Designing a minibinder against a Shimia VOC family protein

The target is a VOC family protein from an unclassified Shimia, and the sequence used may be one domain of it. The site consists mostly of strands, with adjoining loops and a short helical stretch.

Target sequence: MALAALTNIITLSISVSDRHASAAWFEEKLGFTLRYHLDDVGWSELNTKTDGVILGMGEQAEPKPGNCVPVFGVEDMEAARSALEAANVRFDGPTQEIPEMVKLATFYDPDNNAFMLAQDLSSQ

The starting binder, a helical protein of 92 residues: SAERIARKIRRLIYLVEYLLKHGKDLTPDERRMLRAMLEALRELLEAVESGSVEISDEFEEISNEMLIKMAFILHQLFRKNGKSFNEVLAQQ

Structure prediction before any mutation:
């Protein structure tokens, strides 16, 4: 038995400069939905598209990105990237591909927190 | 098929070897991780090519999942080094 008896919930915590703006950004760009804002303590949470995975946002005047990079799956990398770029989402370099394996792309939120998209090519 | 899996493994080995040889901003921890990854990939390739493992649908699925997770790691290191998989694999 593992030493830590974990539950089936994970909260991915990032730092942002404006929690209400970031919530709207993630809702528009990635389809996340608001759980709540706790304005007195500067904390907000969004539901991601994955059951049990929550995006938590702590507010800071000058947020610094961490080293955790969440990876979200997509069925069609080109469609997802094109839609996000048309909405002025900044991507870091070209989509990287390993043939018959995967397409990967890194993008940034307004506070420079890094996220990835991954398209599985292994079954094609 | 064993051949499809072997091609994927060789592509990852090539990328890992590229970073070990040409990577400029790799930390000592990152280099140790890349060497461990290389050893694991070489062992898997040997097992696949020698026929010492049965290439079932389940083996192929688990292998593909593992190889893709290694690619997540390599993607970040390639970004850090200003190179992409695409341009490096084209040299192969």
């Amino acid at each position: 038995m593992a030493l830590a008896a974990l539950t089936n919930i994970i909260t991915l915590s990032i730092s942002v400069s404006d929690r209400h703006a970031s919530a709207a950004w993630f809702e528009e760009k990635l389809g996340f939905t608001l759980r709540y804002h706790l304005d007195d303590v500067g904390w907000s949470e969004l539901n991601t598209k994955t059951d049990g995975v929550i995006l938590g946002m702590g507010e800071q005047a000058e947020p610094k990105p961490g080293n955790c990079v969440p990876v979200f799956g997509v069925e069609d990398m080109e469609a997802a990237r094109s839609a996000l770029e048309a909405a002025n989402v900044r991507f870091d370099g070209p989509t990287q591909e390993i043939p018959e394996m995967v397409k990967l792309a890194t993008f940034y939120d307004p506070d420079n927190n890094a996220f990835m998209l991954a398209q599985d090519l292994s079954s094609q | 098929s064993a051949e499809r899996i072997a091609r994927k493994i060789r592509r990852l080995i090539y990328l890992v070897e590229y970073l070990l040889k040409h990577g400029k901003d790799l930390t000592p921890d990152e280099r140790r991780m890349l060497r461990a990854m290389l050893e694991a990939l070489r062992e898997l390739l040997e097992a696949v090519e020698s026929g010492s493992v049965e290439i079932s649908d389940e083996f192929e699925e688990i292998s593909n999942e593992m190889l893709i997770k290694m690619a997540f790691i390599l993607h970040q290191l390639f970004r850090k080094n200003g190179k992409s998989f695409n341009e490096v694999l084209a040299q192969q």

All structures and outcomes here are computed rather than measured, so real binding may differ. Substitutions are always in the binder, and target residues are labelled as such.

1. Should we expect L67F/S84T to leave binding intact, or change it? Result: Predicted binding changes greatly for the better. In helix 3, F67 rests against target M101, as leucine did. Loop residue T84 keeps serine's contact with target Q96 and also reaches target P94, plausibly through its extra methyl group. Either substitution could supply the gain, and both enter the running best.

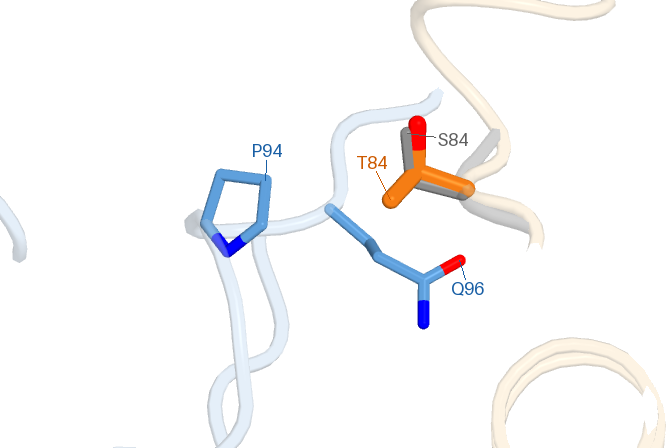
S84T beside target P94 and Q96, with the old binder laid onto the new pose, the old side chain gray, the new one orange and target residues blue. Here and below, any dashes link polar atoms that lie close in one sampled model; the text counts only contacts that most of the models share.

2. How does A36R/F72M look for binding? Result: Promising, as modelled binding improves. R36 in helix 2 brings a positive charge near target D39 and D40, though it only grazes them. In helix 3, M72 keeps phenylalanine's contacts with target V71 and L104 but gives up target W43 and A118. Charge attraction or a more flexible fit may help. Both are carried forward.

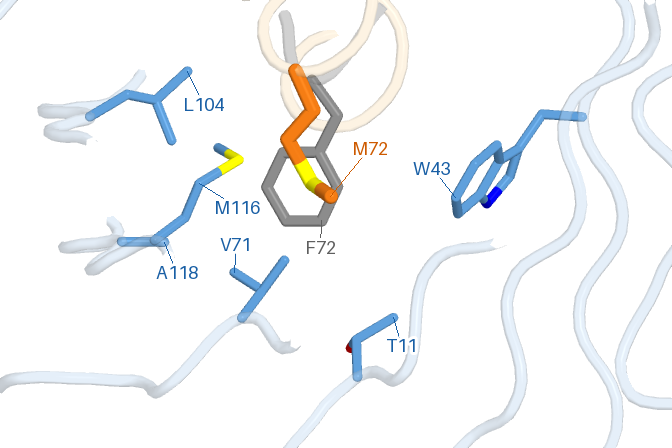
F72M among target W43, V71, L104 and A118.

3. Is it true that M33R/H75Y would leave binding unaffected? Result: No, binding is predicted to drop. R33 in helix 2 loses methionine's faint contact with target V41. In helix 3, Y75 packs much as histidine did and still hydrogen-bonds to target T106, but no longer to target Q96. The longer ring may be unable to bridge the two. Neither is kept.

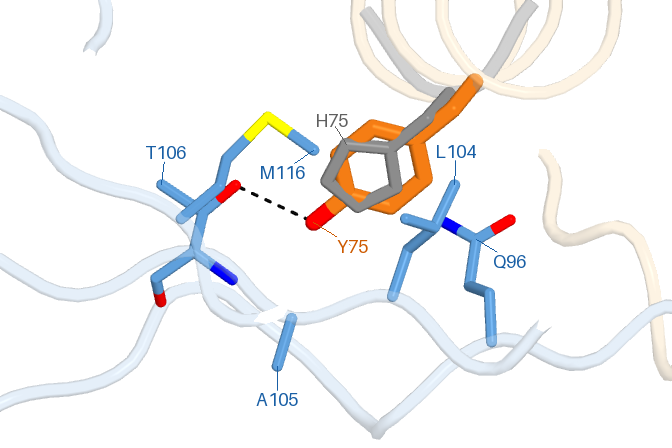
H75Y with target Q96, L104, A105, T106 and M116.

4. Does D29H/F85R improve recognition of the target? Result: No, computed recognition worsens sharply. H29 in helix 2 trades a hydrogen bond to the backbone of target A61 for packing in that area. F85 in helix 4 lay along target Q96, E97 and I98, whereas arginine turns to pair with target D92, and binder T84 and N86 lose contacts too. The new salt bridge probably cannot replace that aromatic packing. The running best stands.

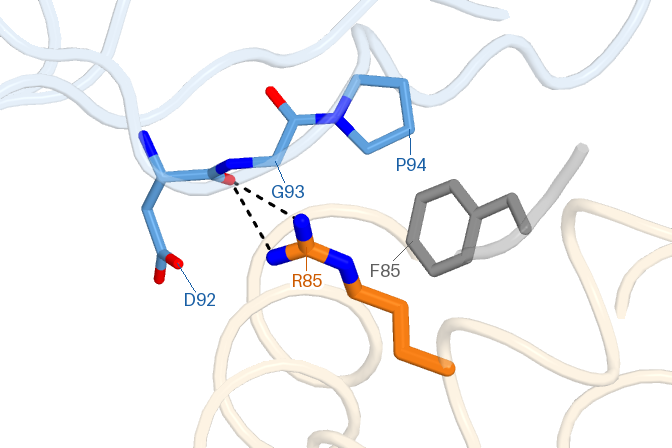
F85R near target D92, G93 and P94, with the old binder laid onto the new pose.

5. What is the binding outcome of K8Y/K69E? Result: Greatly impaired binding is predicted. Y8 in helix 1 retains lysine's contacts with target E100 and M101 and adds target S122. K69 in helix 3 lay against target W43 and formed a salt bridge with target E45, while glutamate holds neither. Repulsion between the acids is a likely contributor. Both are discarded.

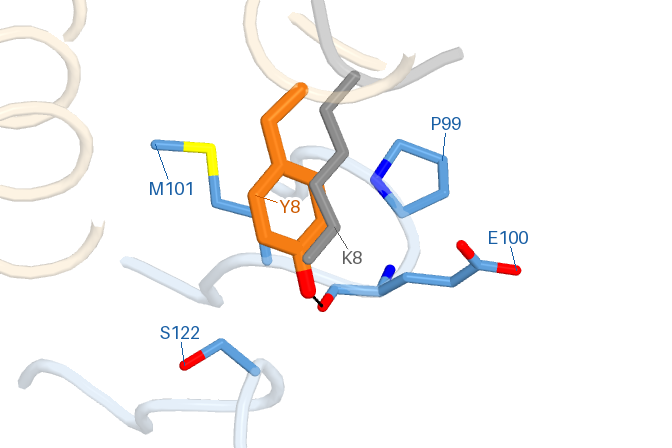
K8Y beside target P99, E100, M101 and S122.

6. Would R11L/N64D hurt the binder's grip? Result: Yes, it is expected to weaken binding. In helix 1, L11 still touches target I98 but loses arginine's packing and backbone hydrogen bond at target P99. Leucine's side chain cannot donate such a bond, which may explain the decline. D64 in helix 3 meets target S122 as asparagine did. Neither is retained.

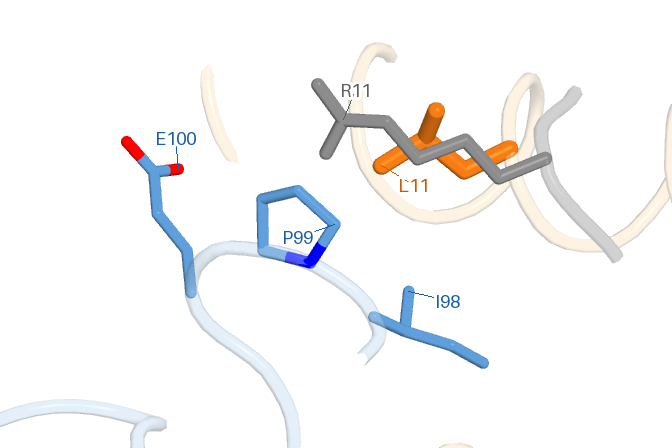
R11L beside target I98, P99 and E100.

7. Should we expect R4N/N86H to preserve binding, or alter it? Result: Predicted binding alters much for the worse. R4 in helix 1 only brushed target E100, and asparagine has no lasting contact. In helix 4, H86 loses asparagine's hydrogen bond to the backbone of target E97. That looks the likelier cause, although removing a positive charge could also matter. The pair is dropped.

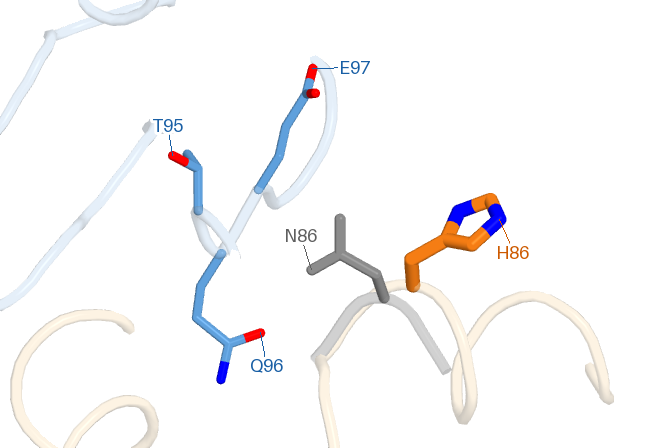
N86H near target T95, Q96 and E97.

8. How does L12I/Q76F look for binding? Result: Very poor, with a steep fall in modelled binding. I12 in helix 1 touches target M101 as leucine did, while F76 in helix 3 loses glutamine's marginal contacts with target V69 and M116. Binder D29, A40 and E65 also lose interactions, but the local changes do not explain so large a fall. Neither is kept.

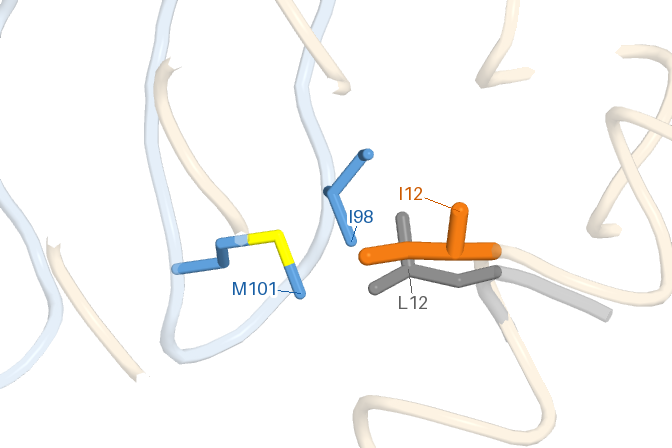
L12I beside target I98 and M101.

9. Is it true that E65M/A71S would leave binding unaffected? Result: Yes, predicted binding is essentially the same. In helix 3, E65 paired with target R35 and hydrogen-bonded to target Y36, but sat near the like charge of target E45. Methionine simply lies against target Y36, so lost attraction and relieved repulsion may cancel. S71, like alanine, skims the nonpolar patch around target V102. The running best is unchanged.

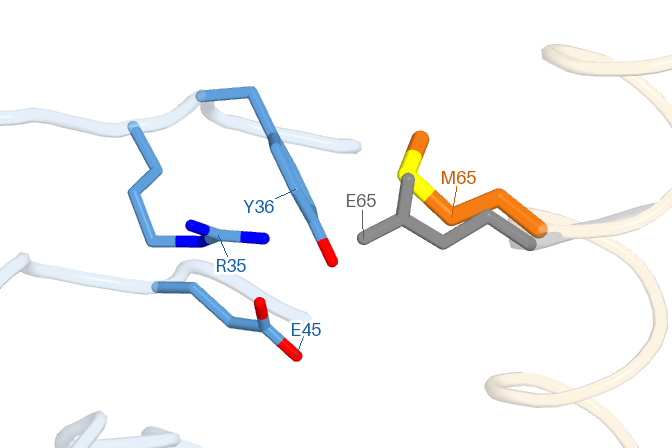
E65M with target R35, Y36 and E45.

10. Does K69Q/L89V confer better recognition? Result: No, computed recognition is far worse. Q69 hydrogen-bonds to target W43 and E45 but, being neutral, cannot keep lysine's salt bridge. The shorter V89 in helix 4 no longer reaches target I98. Together with round 5, this suggests that the charge at position 69 matters, though neither round isolates it. Both are set aside.

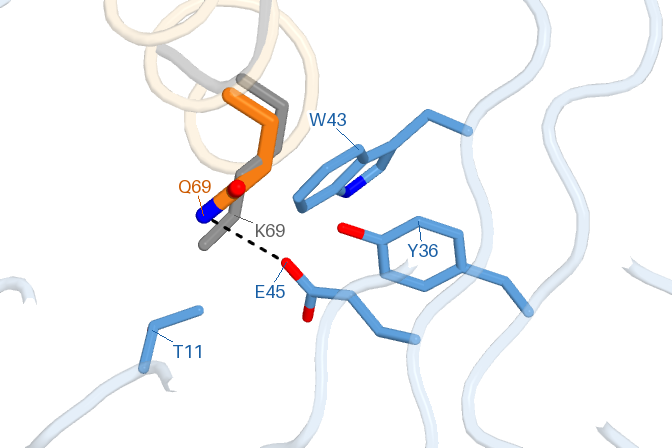
K69Q among target T11, Y36, W43 and E45.

11. How would you characterise the binding outcome of A71V/Q76L? Result: Binding is predicted to be severely impaired, and the binder cannot be placed reliably. Both original helix 3 residues touched the target only lightly. Branched valine might crowd the patch around target V102, where alanine and serine fit, but without a dependable structure this is conjecture. The running best stays.

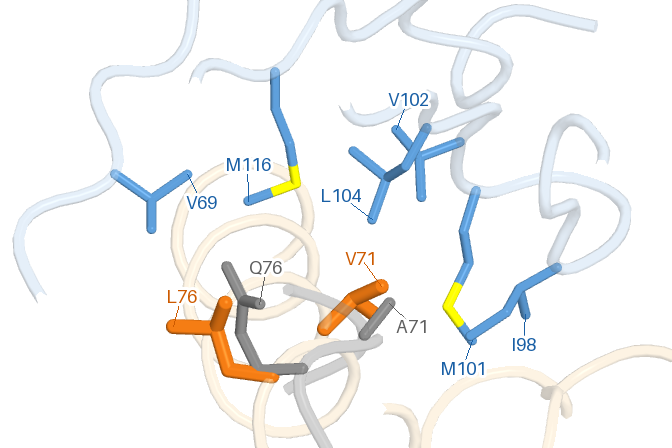
A71V/Q76L with target V69, I98, M101, V102, L104 and M116.

12. Would A40K/I73R hurt the binder's grip? Result: No, it is expected to improve it. K40 in helix 2 lies against target D40 as alanine did, now with a complementary charge. I73 in helix 3 hardly reached target V41 and W43. Arginine hydrogen-bonds to the backbone of target V41, G42 and E59 and rests on target G58. Its long reach and multiple donors probably suit these carbonyls, though K40 may share the credit. Both join the running best.

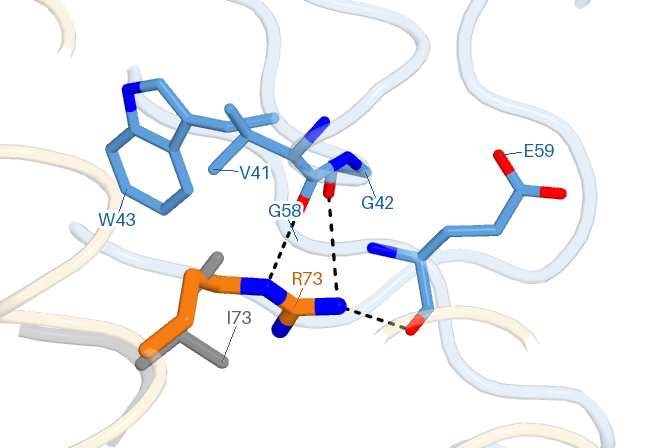
I73R among target V41, G42, W43, G58 and E59.

13. Should H75Y/K83V leave binding intact, or change it? Result: Modelled binding changes greatly for the worse. Y75 again loses the hydrogen bond to target Q96, and this time the contact with target A105 too. Loop position 83 just grazes target Q96 with either side chain. The echo of round 3 casts suspicion on tyrosine, but the contacts do not clearly explain the larger drop. Neither is adopted.

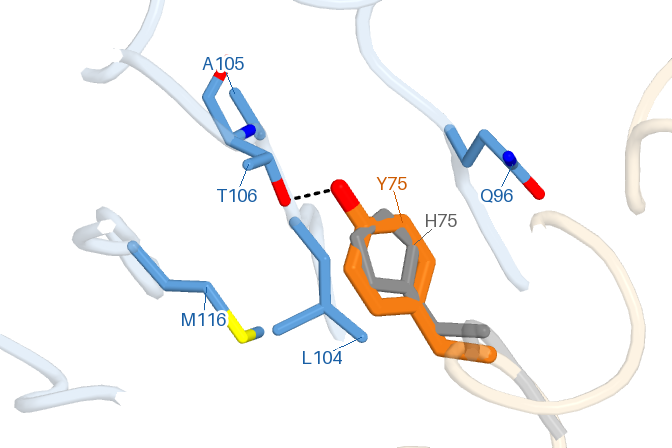
H75Y beside target Q96, L104, A105, T106 and M116.

14. How does M33A/L89V look for binding? Result: Poor, as predicted binding deteriorates greatly. Alanine is too short to keep methionine's packing against target V41. V89 settles on target P99, which leucine only skimmed, while binder M72 and R73 lose some packing. Uncovering the nonpolar target V41 may be the main cost. The running best holds.

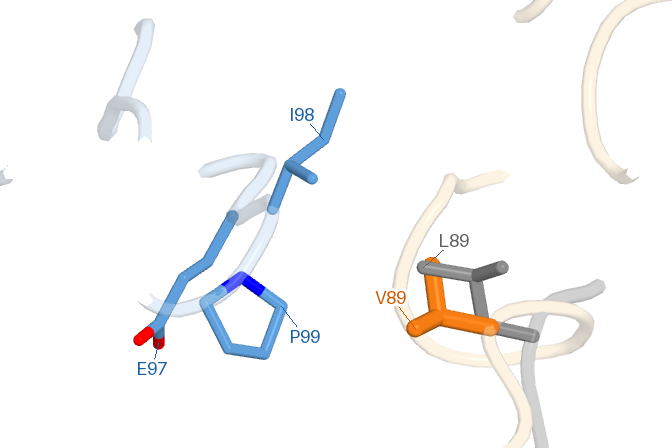
L89V near target E97, I98 and P99.

15. Is it true that E65D/L89H would make no difference? Result: No, computed binding drops steeply. The shorter D65 loses glutamate's interactions with target R35 and Y36, and H89 loses leucine's light touch around target I98. Unlike methionine in round 9, aspartate keeps a negative charge and offers no packing in return, which may be costly. H89 could also be responsible. Both are discarded.

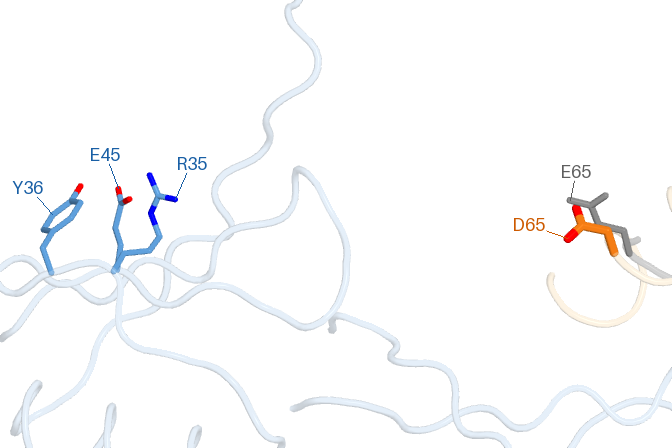
E65D with target R35, Y36 and E45.

16. Does N86L/L89I improve recognition of the target? Result: No, predicted recognition is much worse. L86 lies against target E97 and P99 but cannot make asparagine's hydrogen bond to the target backbone. I89 makes fuller contact with target I98 than leucine did. As in round 7, the missing bond is a plausible cause, although binder D29 and R36 lose theirs too. Neither is kept.

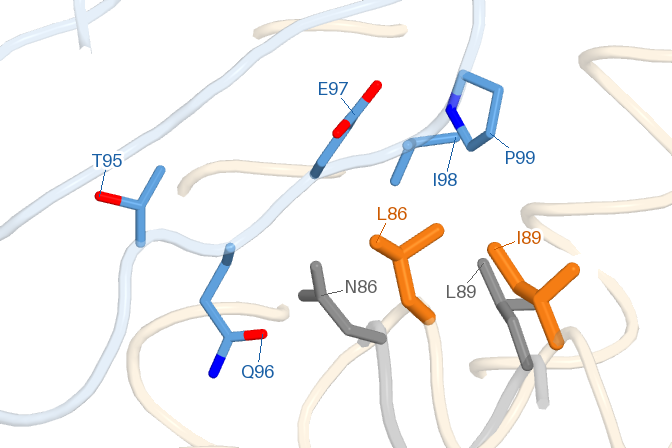
N86L/L89I beside target E97, I98 and P99.

The best design overall comes from round 12. It carries L67F/S84T, A36R/F72M and A40K/I73R, has a confidently modelled interface, and is predicted to bind far better than the start.

Final sequence: SAERIARKIRRLIYLVEYLLKHGKDLTPDERRMLRRMLEKLRELLEAVESGSVEISDEFEEISNEMFIKMAMRLHQLFRKNGKTFNEVLAQQ

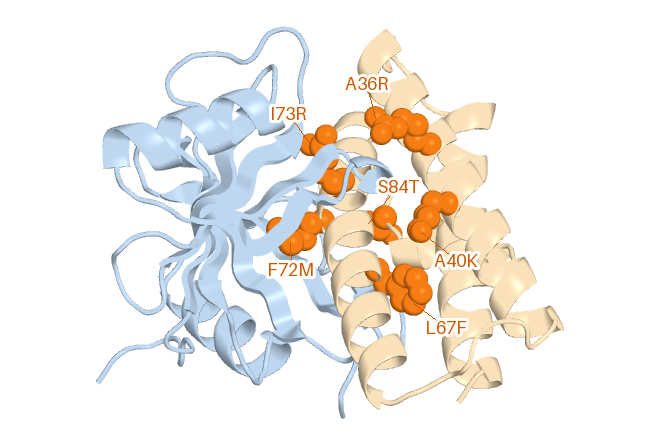
The final complex, with the target pale blue, the binder pale orange and side chains that differ from the start as orange spheres.

What does this target want from a binder? Because substitutions came in pairs, each preference is an inference. The predictions favor nonpolar cover: F67 on target M101, M72 on target W43 and L104, F85 along target Q96 to I98, and M33 on target V41, with T84 adding contact at target P94. Near the target's acidic helix they favor the positive side chains R36, K40 and R73, the last bonding to the target backbone, along with K69 opposite target E45. They also favor well-placed hydrogen bonds from H75 to target Q96 and T106, and from N86 and R11 to the backbone of target E97 and P99 respectively.

Position 65 appears to accept glutamate or methionine, and position 71 seems best kept small. The predictions argue against removing the positive charge at 69, placing tyrosine at 75 or arginine at 85, shortening E65 to aspartate, or giving up hydrogen bonds to the target backbone for extra packing. Every pair that replaced Q76 or L89 also fared far worse, despite their sparse contacts.